Scientist: The target is a ChrR-like cupin domain-containing protein from Bacillales, possibly just one domain of it: MNLEAKEFIKILKDNEQLWNDSELVGSKIKSYWGNEDEKEVFIAKFAPDTFVPLHDHPGREFTYVLKGEMRVNNKEFYTGDFLTAGPGDCHEILFVKETVCLIITEKNIQFIN

The starting minibinder is: MSARRLRQFRIFLRAQLEHIARKFGPRAEGDVAYLMRLLARADNGRQFRRLARMIERVWRKYRRQ

Modelled complex:
């Protein structure tokens, strides 16, 4: 039997990543991974008082608060808290302090009028 | 930017202006009305990104008062 091992590793060192502007006013991102199907893994930094308007989640989204404080529909989340949202979980977000989140999305969020 | 993404960006920017209006009330009314008119005429990514920066400046102006 001839075994061939392929190693698929992507290693990203934080000190080699730059904060980039995003379309979301008040935020910057460090993108770690993404594909053509809208799946993304990134860290986002939100300035105090940044507002994310009411939106839905066509795919599952996972958010871990690395640092800070945010309010999702009237519930407070702090450093170490976790949020997951899927289709029909509509909410808005106000960032009370500078907040850094690890975010994993299966699809881009959709803003609701 | 695709047509779908432009629609999403427009919804986002409109919601930002509505949020400013709710939070700051009549004192921001002029700035919000002006930017709403610019948003109504915008039709490309560069115009939307410029509007986003203008909206951020209006937010900071009233946040400090």
């Amino acid at each position: 039997m001839n075994l061939e091992a392929k190693e698929f590793i992507k290693i990203l060192k934080d000190n080699e990543q730059l904060w980039n502007d995003s379309e979301l006013v008040g935020s910057k991102i460090k993108s770690y991974w993404g594909n053509e199907d809208e799946k993304e893994v990134f860290i986002a930094k939100f300035a105090p008082d940044t507002f994310v308007p009411l939106h839905d989640h066509p795919g599952r989204e996972f958010t871990y608060v690395l640092k800070g404080e945010m309010r999702v529909n009237n519930k407070e989340f702090y450093t170490g808290d976790f949020l997951t949202a899927g289709p029909g979980d509509c909410h808005e977000i106000l960032f009370v302090k500078e907040t850094v989140c690890l975010i994993i999305t299966e699809k881009n969020i959709q803003f609701i009028n | 930017m695709s047509a779908r993404r432009l629609r999403q960006f427009r919804i986002f920017l409109r919601a930002q202006l509505e949020h400013i209006a709710r939070k700051f009330g009549p004192r921001a009314e002029g700035d919000v009305a002006y930017l709403m008119r610019l948003l109504a005429r915008a039709d490309n990514g560069r115009q939307f990104r410029r509007l986003a920066r203008m909206i951020e400046r209006v937010w900071r102006k009233y946040r400090r008062q």

Colleague: All structures here, and all verdicts on binding, are computed rather than measured.

Scientist: In the binder's first helix, R5 forms a salt bridge with target E23 and A15 rests against target P53. In the third, A52 grazes target V25. Would R5I/A15V/A52L be a stronger or a weaker candidate?

Colleague: Much weaker, the prediction says. The variant has no reliable placement on the target, so its contacts can't be read. Losing a charge pair or crowding two small positions could be responsible.

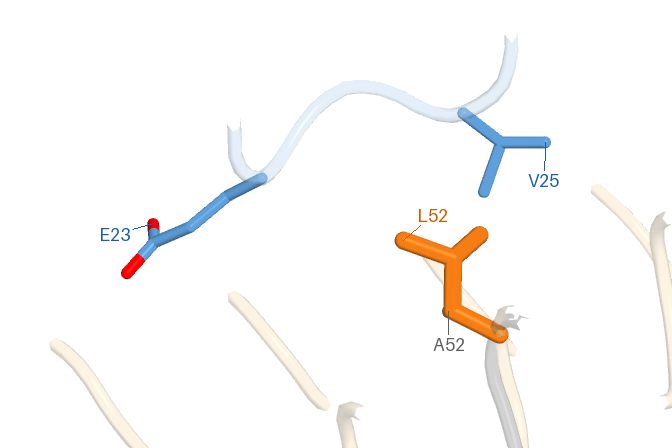
A52L laid onto the earlier design's pose near target E23 and V25, with the old side chain gray, the new one orange and target residues blue. These views use one predicted model apiece and draw its polar contacts as dashes; the text counts only contacts that most of the models share.

Scientist: Binder R57, in the third helix, has no lasting hold on the target. Might R57A be expected to bind more poorly?

Colleague: No; binding should be similar. The alanine also stays clear, though binder Q16 now meets target V25. The arginine seems dispensable, and the baseline, our best design so far, stands.

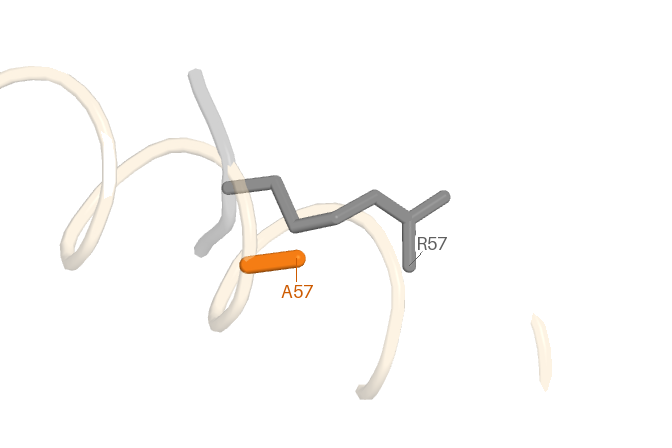
R57A, with no target residue close enough to draw.

Scientist: In the first helix, F9 leans on target E23, and F12 nestles among target L24, V25, P53 and F111. R49, in the third, makes no regular contact. How does F9G/F12Y/R49Y change binding?

Colleague: It boosts predicted binding greatly and becomes the baseline. Y12 keeps the ring's partners and adds a hydrogen bond to the backbone of target V25. Y49 hydrogen-bonds to target D21, binder I55 reaches V25, and G9 gives up E23. Tyrosine plausibly suits a greasy patch with a backbone partner at its edge, but no single change can claim the credit.

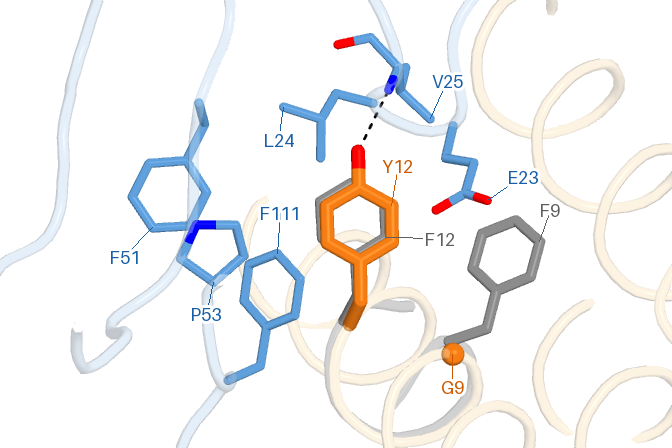
F12Y and F9G with target E23, L24, V25, F51, P53 and F111.

Scientist: Binder Q16, in the first helix, hydrogen-bonds to the backbone of target F51. Is Q16L worth pursuing?

Colleague: Yes, it is predicted to bind better, so we carry it forward. Leucine trades that bond for contact with target V25 and P53, while binder I55 leaves V25. Covering these nonpolar side chains probably repays more than a hydrogen bond that competes with water.

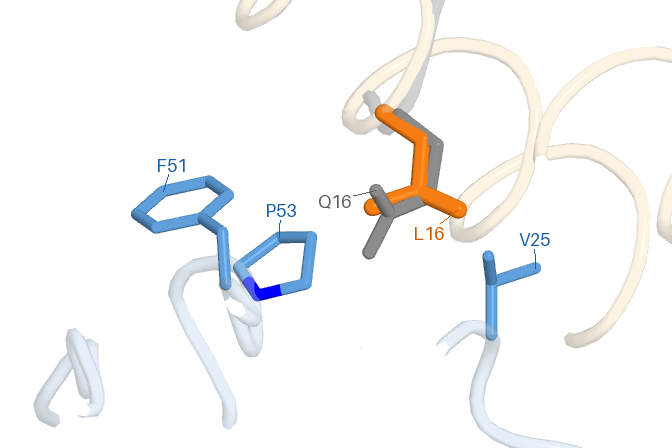
Q16L with target V25, F51 and P53.

Scientist: A42 and D43 lie in a binder loop, neither engaging the target. Would ordering A42V/D43R give me a better binder?

Colleague: Yes, a better one by prediction, and the new baseline. Neither new residue engages the target either. Elsewhere, binder F48 and Y49 settle against target E23 and W59 against target T50, while Q8 loses its packing against target F111 and L16 leaves target P53. The loop may reposition the third helix, but the contacts don't establish a cause.

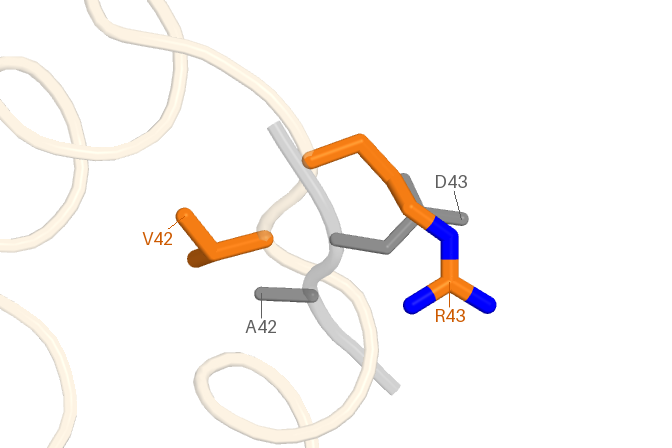
A42V and D43R, with no target residue near enough to show.

Scientist: At the binder's tip, M1 brushes target E23. In the third helix, A52 skims target V25, and W59 lies against target D49 and T50. Is M1Y/A52F/W59K stronger or weaker?

Colleague: Far weaker, it seems from the model. Y1 still only brushes E23, F52 presses against target E23, L24 and V25, and K59 hydrogen-bonds to the D49 backbone. Binder F48 and Y49 both lose E23. The bulky F52 may displace them, or the broad tryptophan ring may be missed; I can't separate the two.

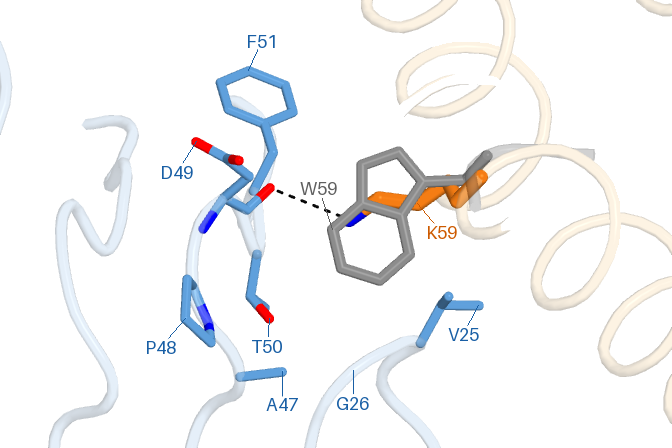
W59K with target V25, G26 and the stretch from A47 to F51.

Scientist: Q8, in the first helix, lies along target Q110 and hydrogen-bonds to the backbone of target F111. Binder F48 contacts target E23, and A52 just reaches target V25. Might Q8R/F48Y/A52G bind more poorly?

Colleague: Yes, poorer binding is expected. R8 gives up both partners for target N108. Y48 adds a hydrogen bond to the E23 backbone, G52 remains marginal, and binder Y49 gains target D21. I suspect the lost glutamine contacts, although glycine can also destabilize a helix.

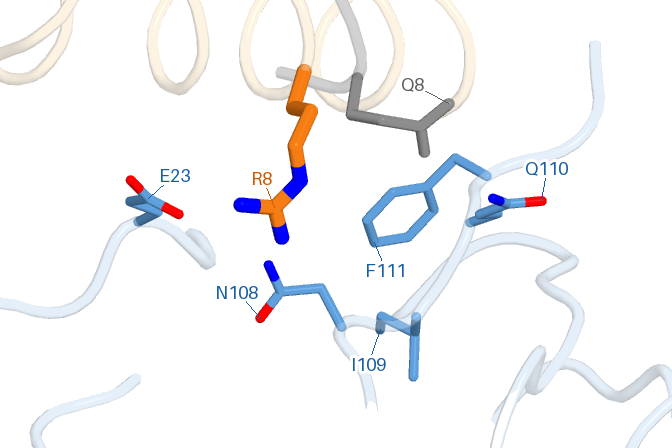
Q8R with target E23, N108, I109, Q110 and F111.

Scientist: What does Q8R do alone, replacing the binder's link to target Q110 and F111?

Colleague: It erodes predicted binding severely. R8 forms a salt bridge with target E23 and a hydrogen bond with target N108, but the binder sits differently. Its Y12 swaps the target's V25 backbone for that of F51, L16 moves from target V25 to P53, and Y49 loses E23. The new charge pair apparently can't repay the disrupted fit.

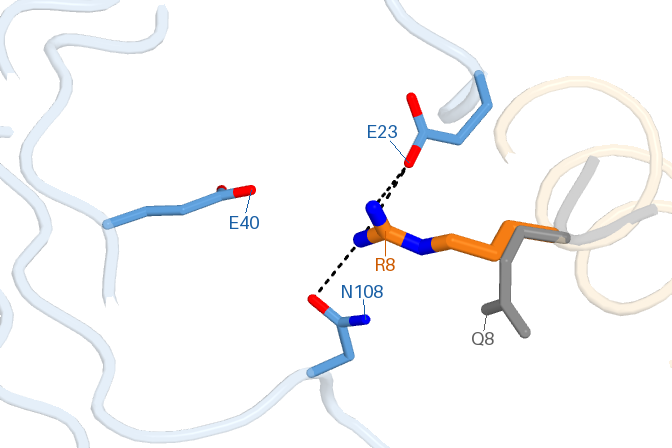
Q8R with target E23, E40 and N108, the old binder laid onto the new pose.

Scientist: E56, in the third helix, rests on target V25. Is Q8R/E56V worth pursuing, changing it along with the glutamine at target Q110 and F111?

Colleague: No, it is predicted to bind worse. R8 pairs with target E23 and E40, and V56 still contacts V25. The binder moves, however, with I11 losing F111 and L16 losing V25. Salt bridges again seem a poor exchange for the baseline arrangement.

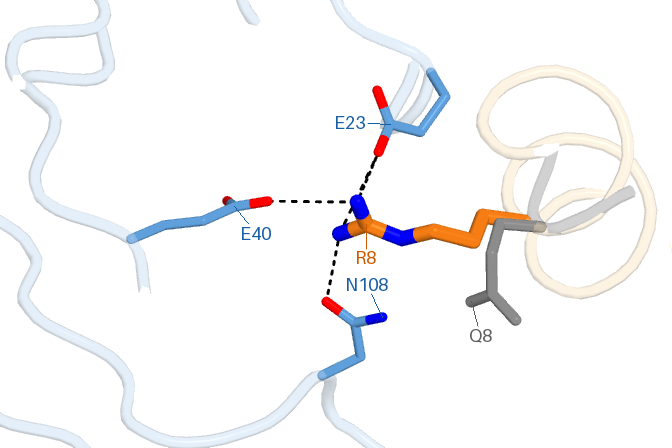
Q8R with target E23, E40 and N108, the earlier binder superposed on the new pose.

Scientist: Binder R60, in the third helix, has no consistent partner, while Q8 holds target Q110 and F111. Would ordering Q8R/R60K give me a better binder?

Colleague: No, a much worse one in the prediction. K60 only grazes target D49, R8 turns to target E23 and N108, and the repositioned binder loses the contact between W59 and D49. This resembles Q8R alone, so position 8 is the likelier cause.

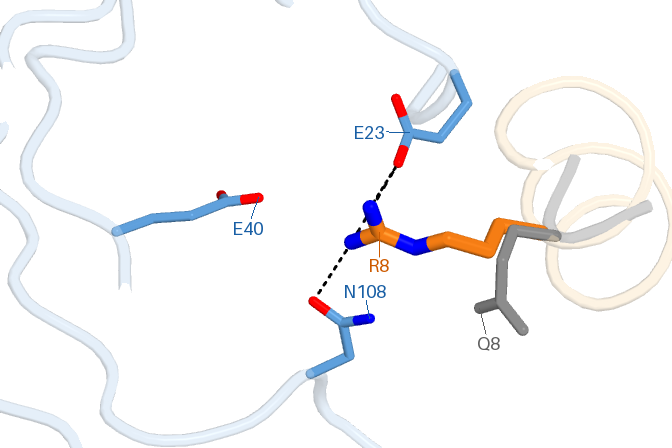
Q8R beside target E23, E40 and N108, with the old binder overlaid on the new pose.

Scientist: E18, in the first helix, doesn't normally reach the target. Changing it along with Q8, the partner of target Q110 and F111, is Q8R/E18N stronger or weaker?

Colleague: Much weaker, as modelled. R8 lies against target N108 without a salt bridge, and N18 hardly reaches target N113. The binder slides, its W59 moving from target D49 and T50 toward F51, with a hydrogen bond to the D49 backbone. Little seems to compensate for the lost glutamine.

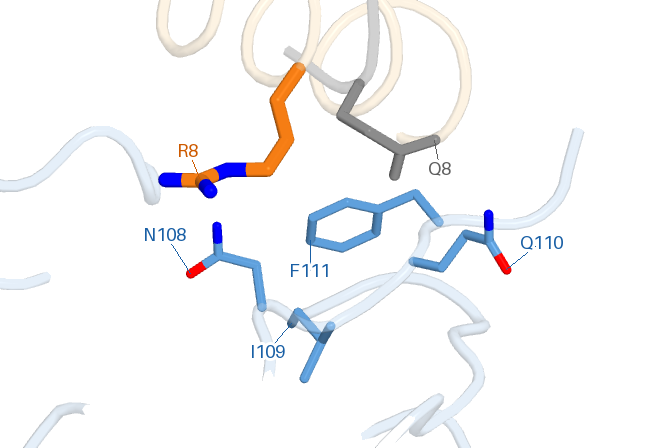
Q8R with target N108, I109, Q110 and F111.

Scientist: Binder F48 sits against target E23. Might F48Y alone bind more poorly?

Colleague: No; predicted binding is similar, and the baseline stays. Y48 keeps the contact and hydrogen-bonds to the E23 backbone. That bond may only offset the cost of taking the hydroxyl out of water.

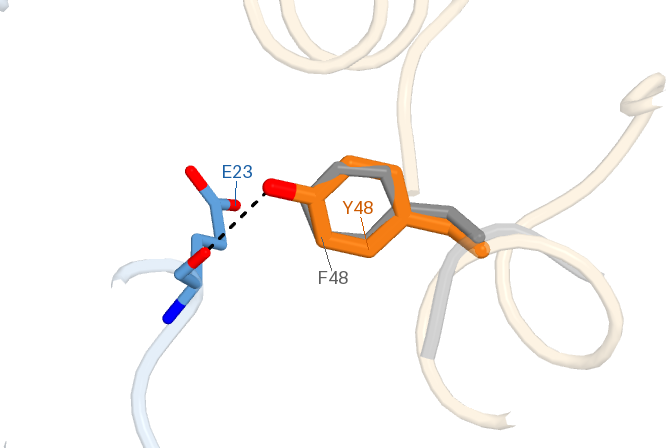
F48Y with target E23.

Scientist: Binder E56 leans on target V25. What does E56V do by itself?

Colleague: It erodes predicted binding sharply. V56 scarcely reaches V25, and binder W59 loses target T50. Valine is shorter and less comfortable in a helix, which may matter. Yet it did reach V25 alongside Q8R, and the contacts don't explain why that pair suffers less than either change alone.

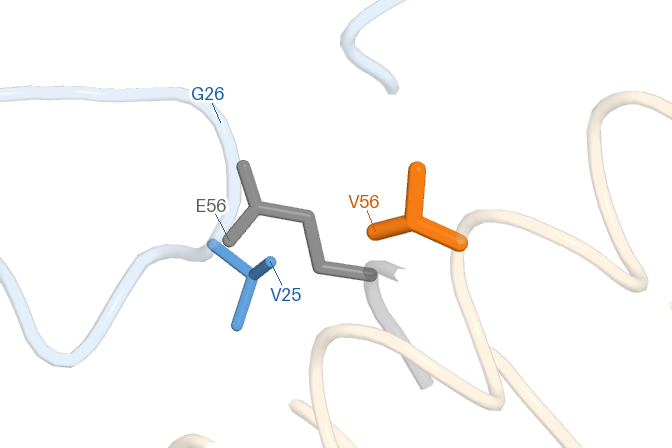
E56V with target V25 and G26.

Scientist: In the first helix, I11 contacts target F111 and N113, Q8 holds target Q110 and F111, and E18 is unengaged. Is Q8R/I11A/E18N worth pursuing?

Colleague: Not for binding; the prediction is about unchanged, so the baseline stands. In a different placement, R8 pairs with target E23 and E40, N18 hydrogen-bonds to N113, and binder R5 bonds to the target's D21 backbone. A11 nearly loses F111, but binder A15 gains it. These contacts may balance the losses, so the cost of R8 seems to depend on its neighbors.

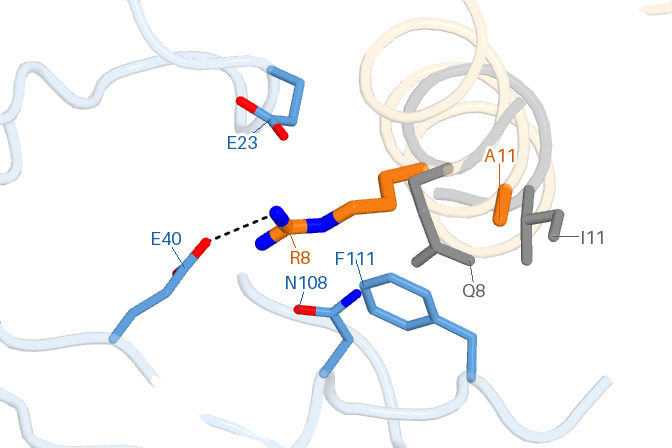
Q8R and I11A with target E23, E40, N108 and F111, the old binder laid onto the new pose.

Scientist: Binder I11 touches target F111 and N113, whereas R57 has no partner. Would ordering I11A/R57A give me a better binder?

Colleague: No, a worse one is expected. A57 stays clear, and A11 only skims F111. The binder resettles, with Q8 leaving target Q110 and F111 for the I109 backbone and L16 leaving target V25. Since R57A was neutral earlier, I suspect I11A.

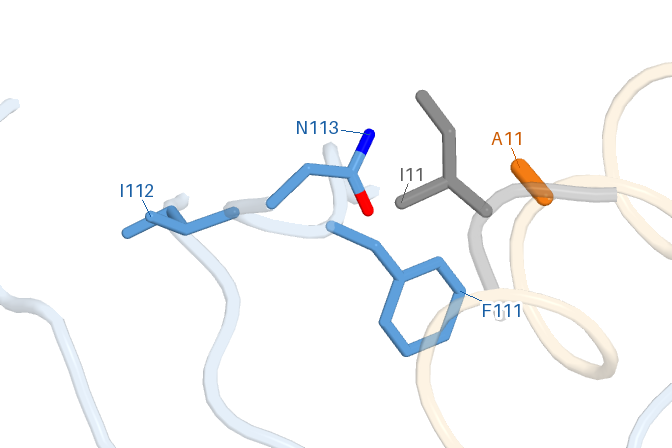
I11A with target F111, I112 and N113.

Scientist: Binder E18 has no stable contact with the target. Is E18N alone stronger or weaker?

Colleague: Neither; it seems equivalent in the model, so we keep E18. N18 is unengaged too, suggesting that its bond to target N113 needs the triple variant's placement.

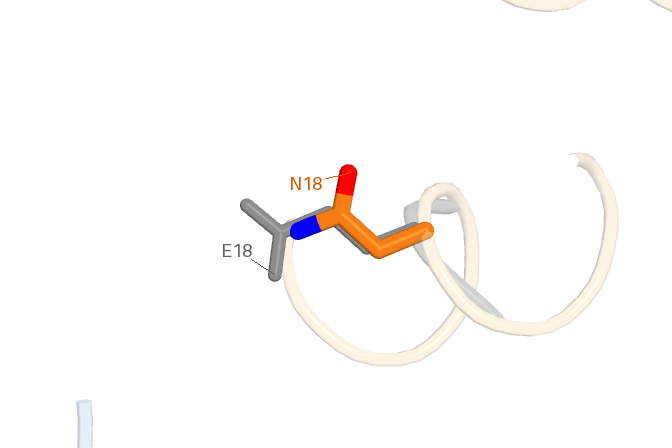
E18N, with no target residue within drawing range.

Scientist: Might I11A alone, at the binder's contact with target F111 and N113, bind more poorly?

Colleague: Yes, poorer binding is expected. A11 hardly meets F111, and the same rearrangement follows as with I11A/R57A, pulling binder Q8 and L16 off their partners. Isoleucine's bulk probably braces the helix against the target's aromatic ring.

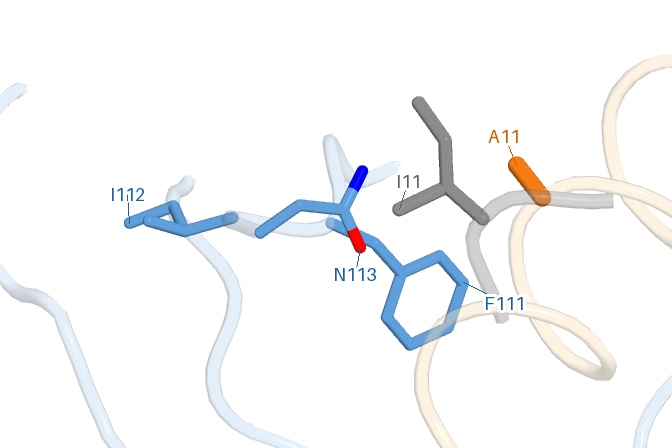
I11A alone beside target F111, I112 and N113.

Scientist: Which design is best overall?

Colleague: The one carrying F9G/F12Y/Q16L/A42V/D43R/R49Y, with a confidently modelled interface and far better predicted binding than the start: MSARRLRQGRIYLRALLEHIARKFGPRAEGDVAYLMRLLARVRNGRQFYRLARMIERVWRKYRRQ

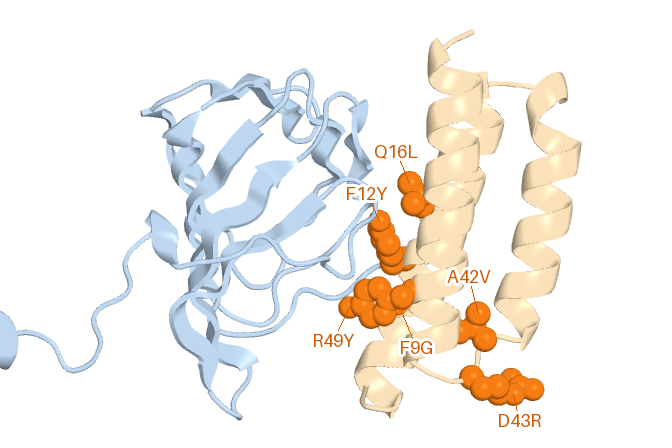
The final complex, with the target pale blue, the binder pale orange and side chains that differ from the start as orange spheres.

Scientist: What does this target want from a binder?

Colleague: The predictions favor covering the target's nonpolar patch of L24, V25, F51, P53 and F111 with the first helix. That means a bulky nonpolar residue at binder position 11, leucine at 16 and an aromatic at 12, where tyrosine can also bond to the V25 backbone. Glutamine at 8 secures the F111 backbone. Around this core, binder R4, R5 and R63 pair with target E38, E23 and D49, though none was tested alone.

In the third helix, the favored design has aromatics at 48 and 49 against target E23, glutamate at 56 against V25, and tryptophan at 59 over D49 and T50. The V42/R43 loop helps without direct contact, while 18 and 57 tolerate the changes tried.

The predictions disfavor Q8R, I11A and E56V individually, although the first two break even when combined with E18N. Larger residues at 52 appear only in combinations that fared badly, so they merit caution. An added salt bridge or hydrogen bond is no guarantee of better predicted binding, especially if it disturbs the fit around target V25 and F111.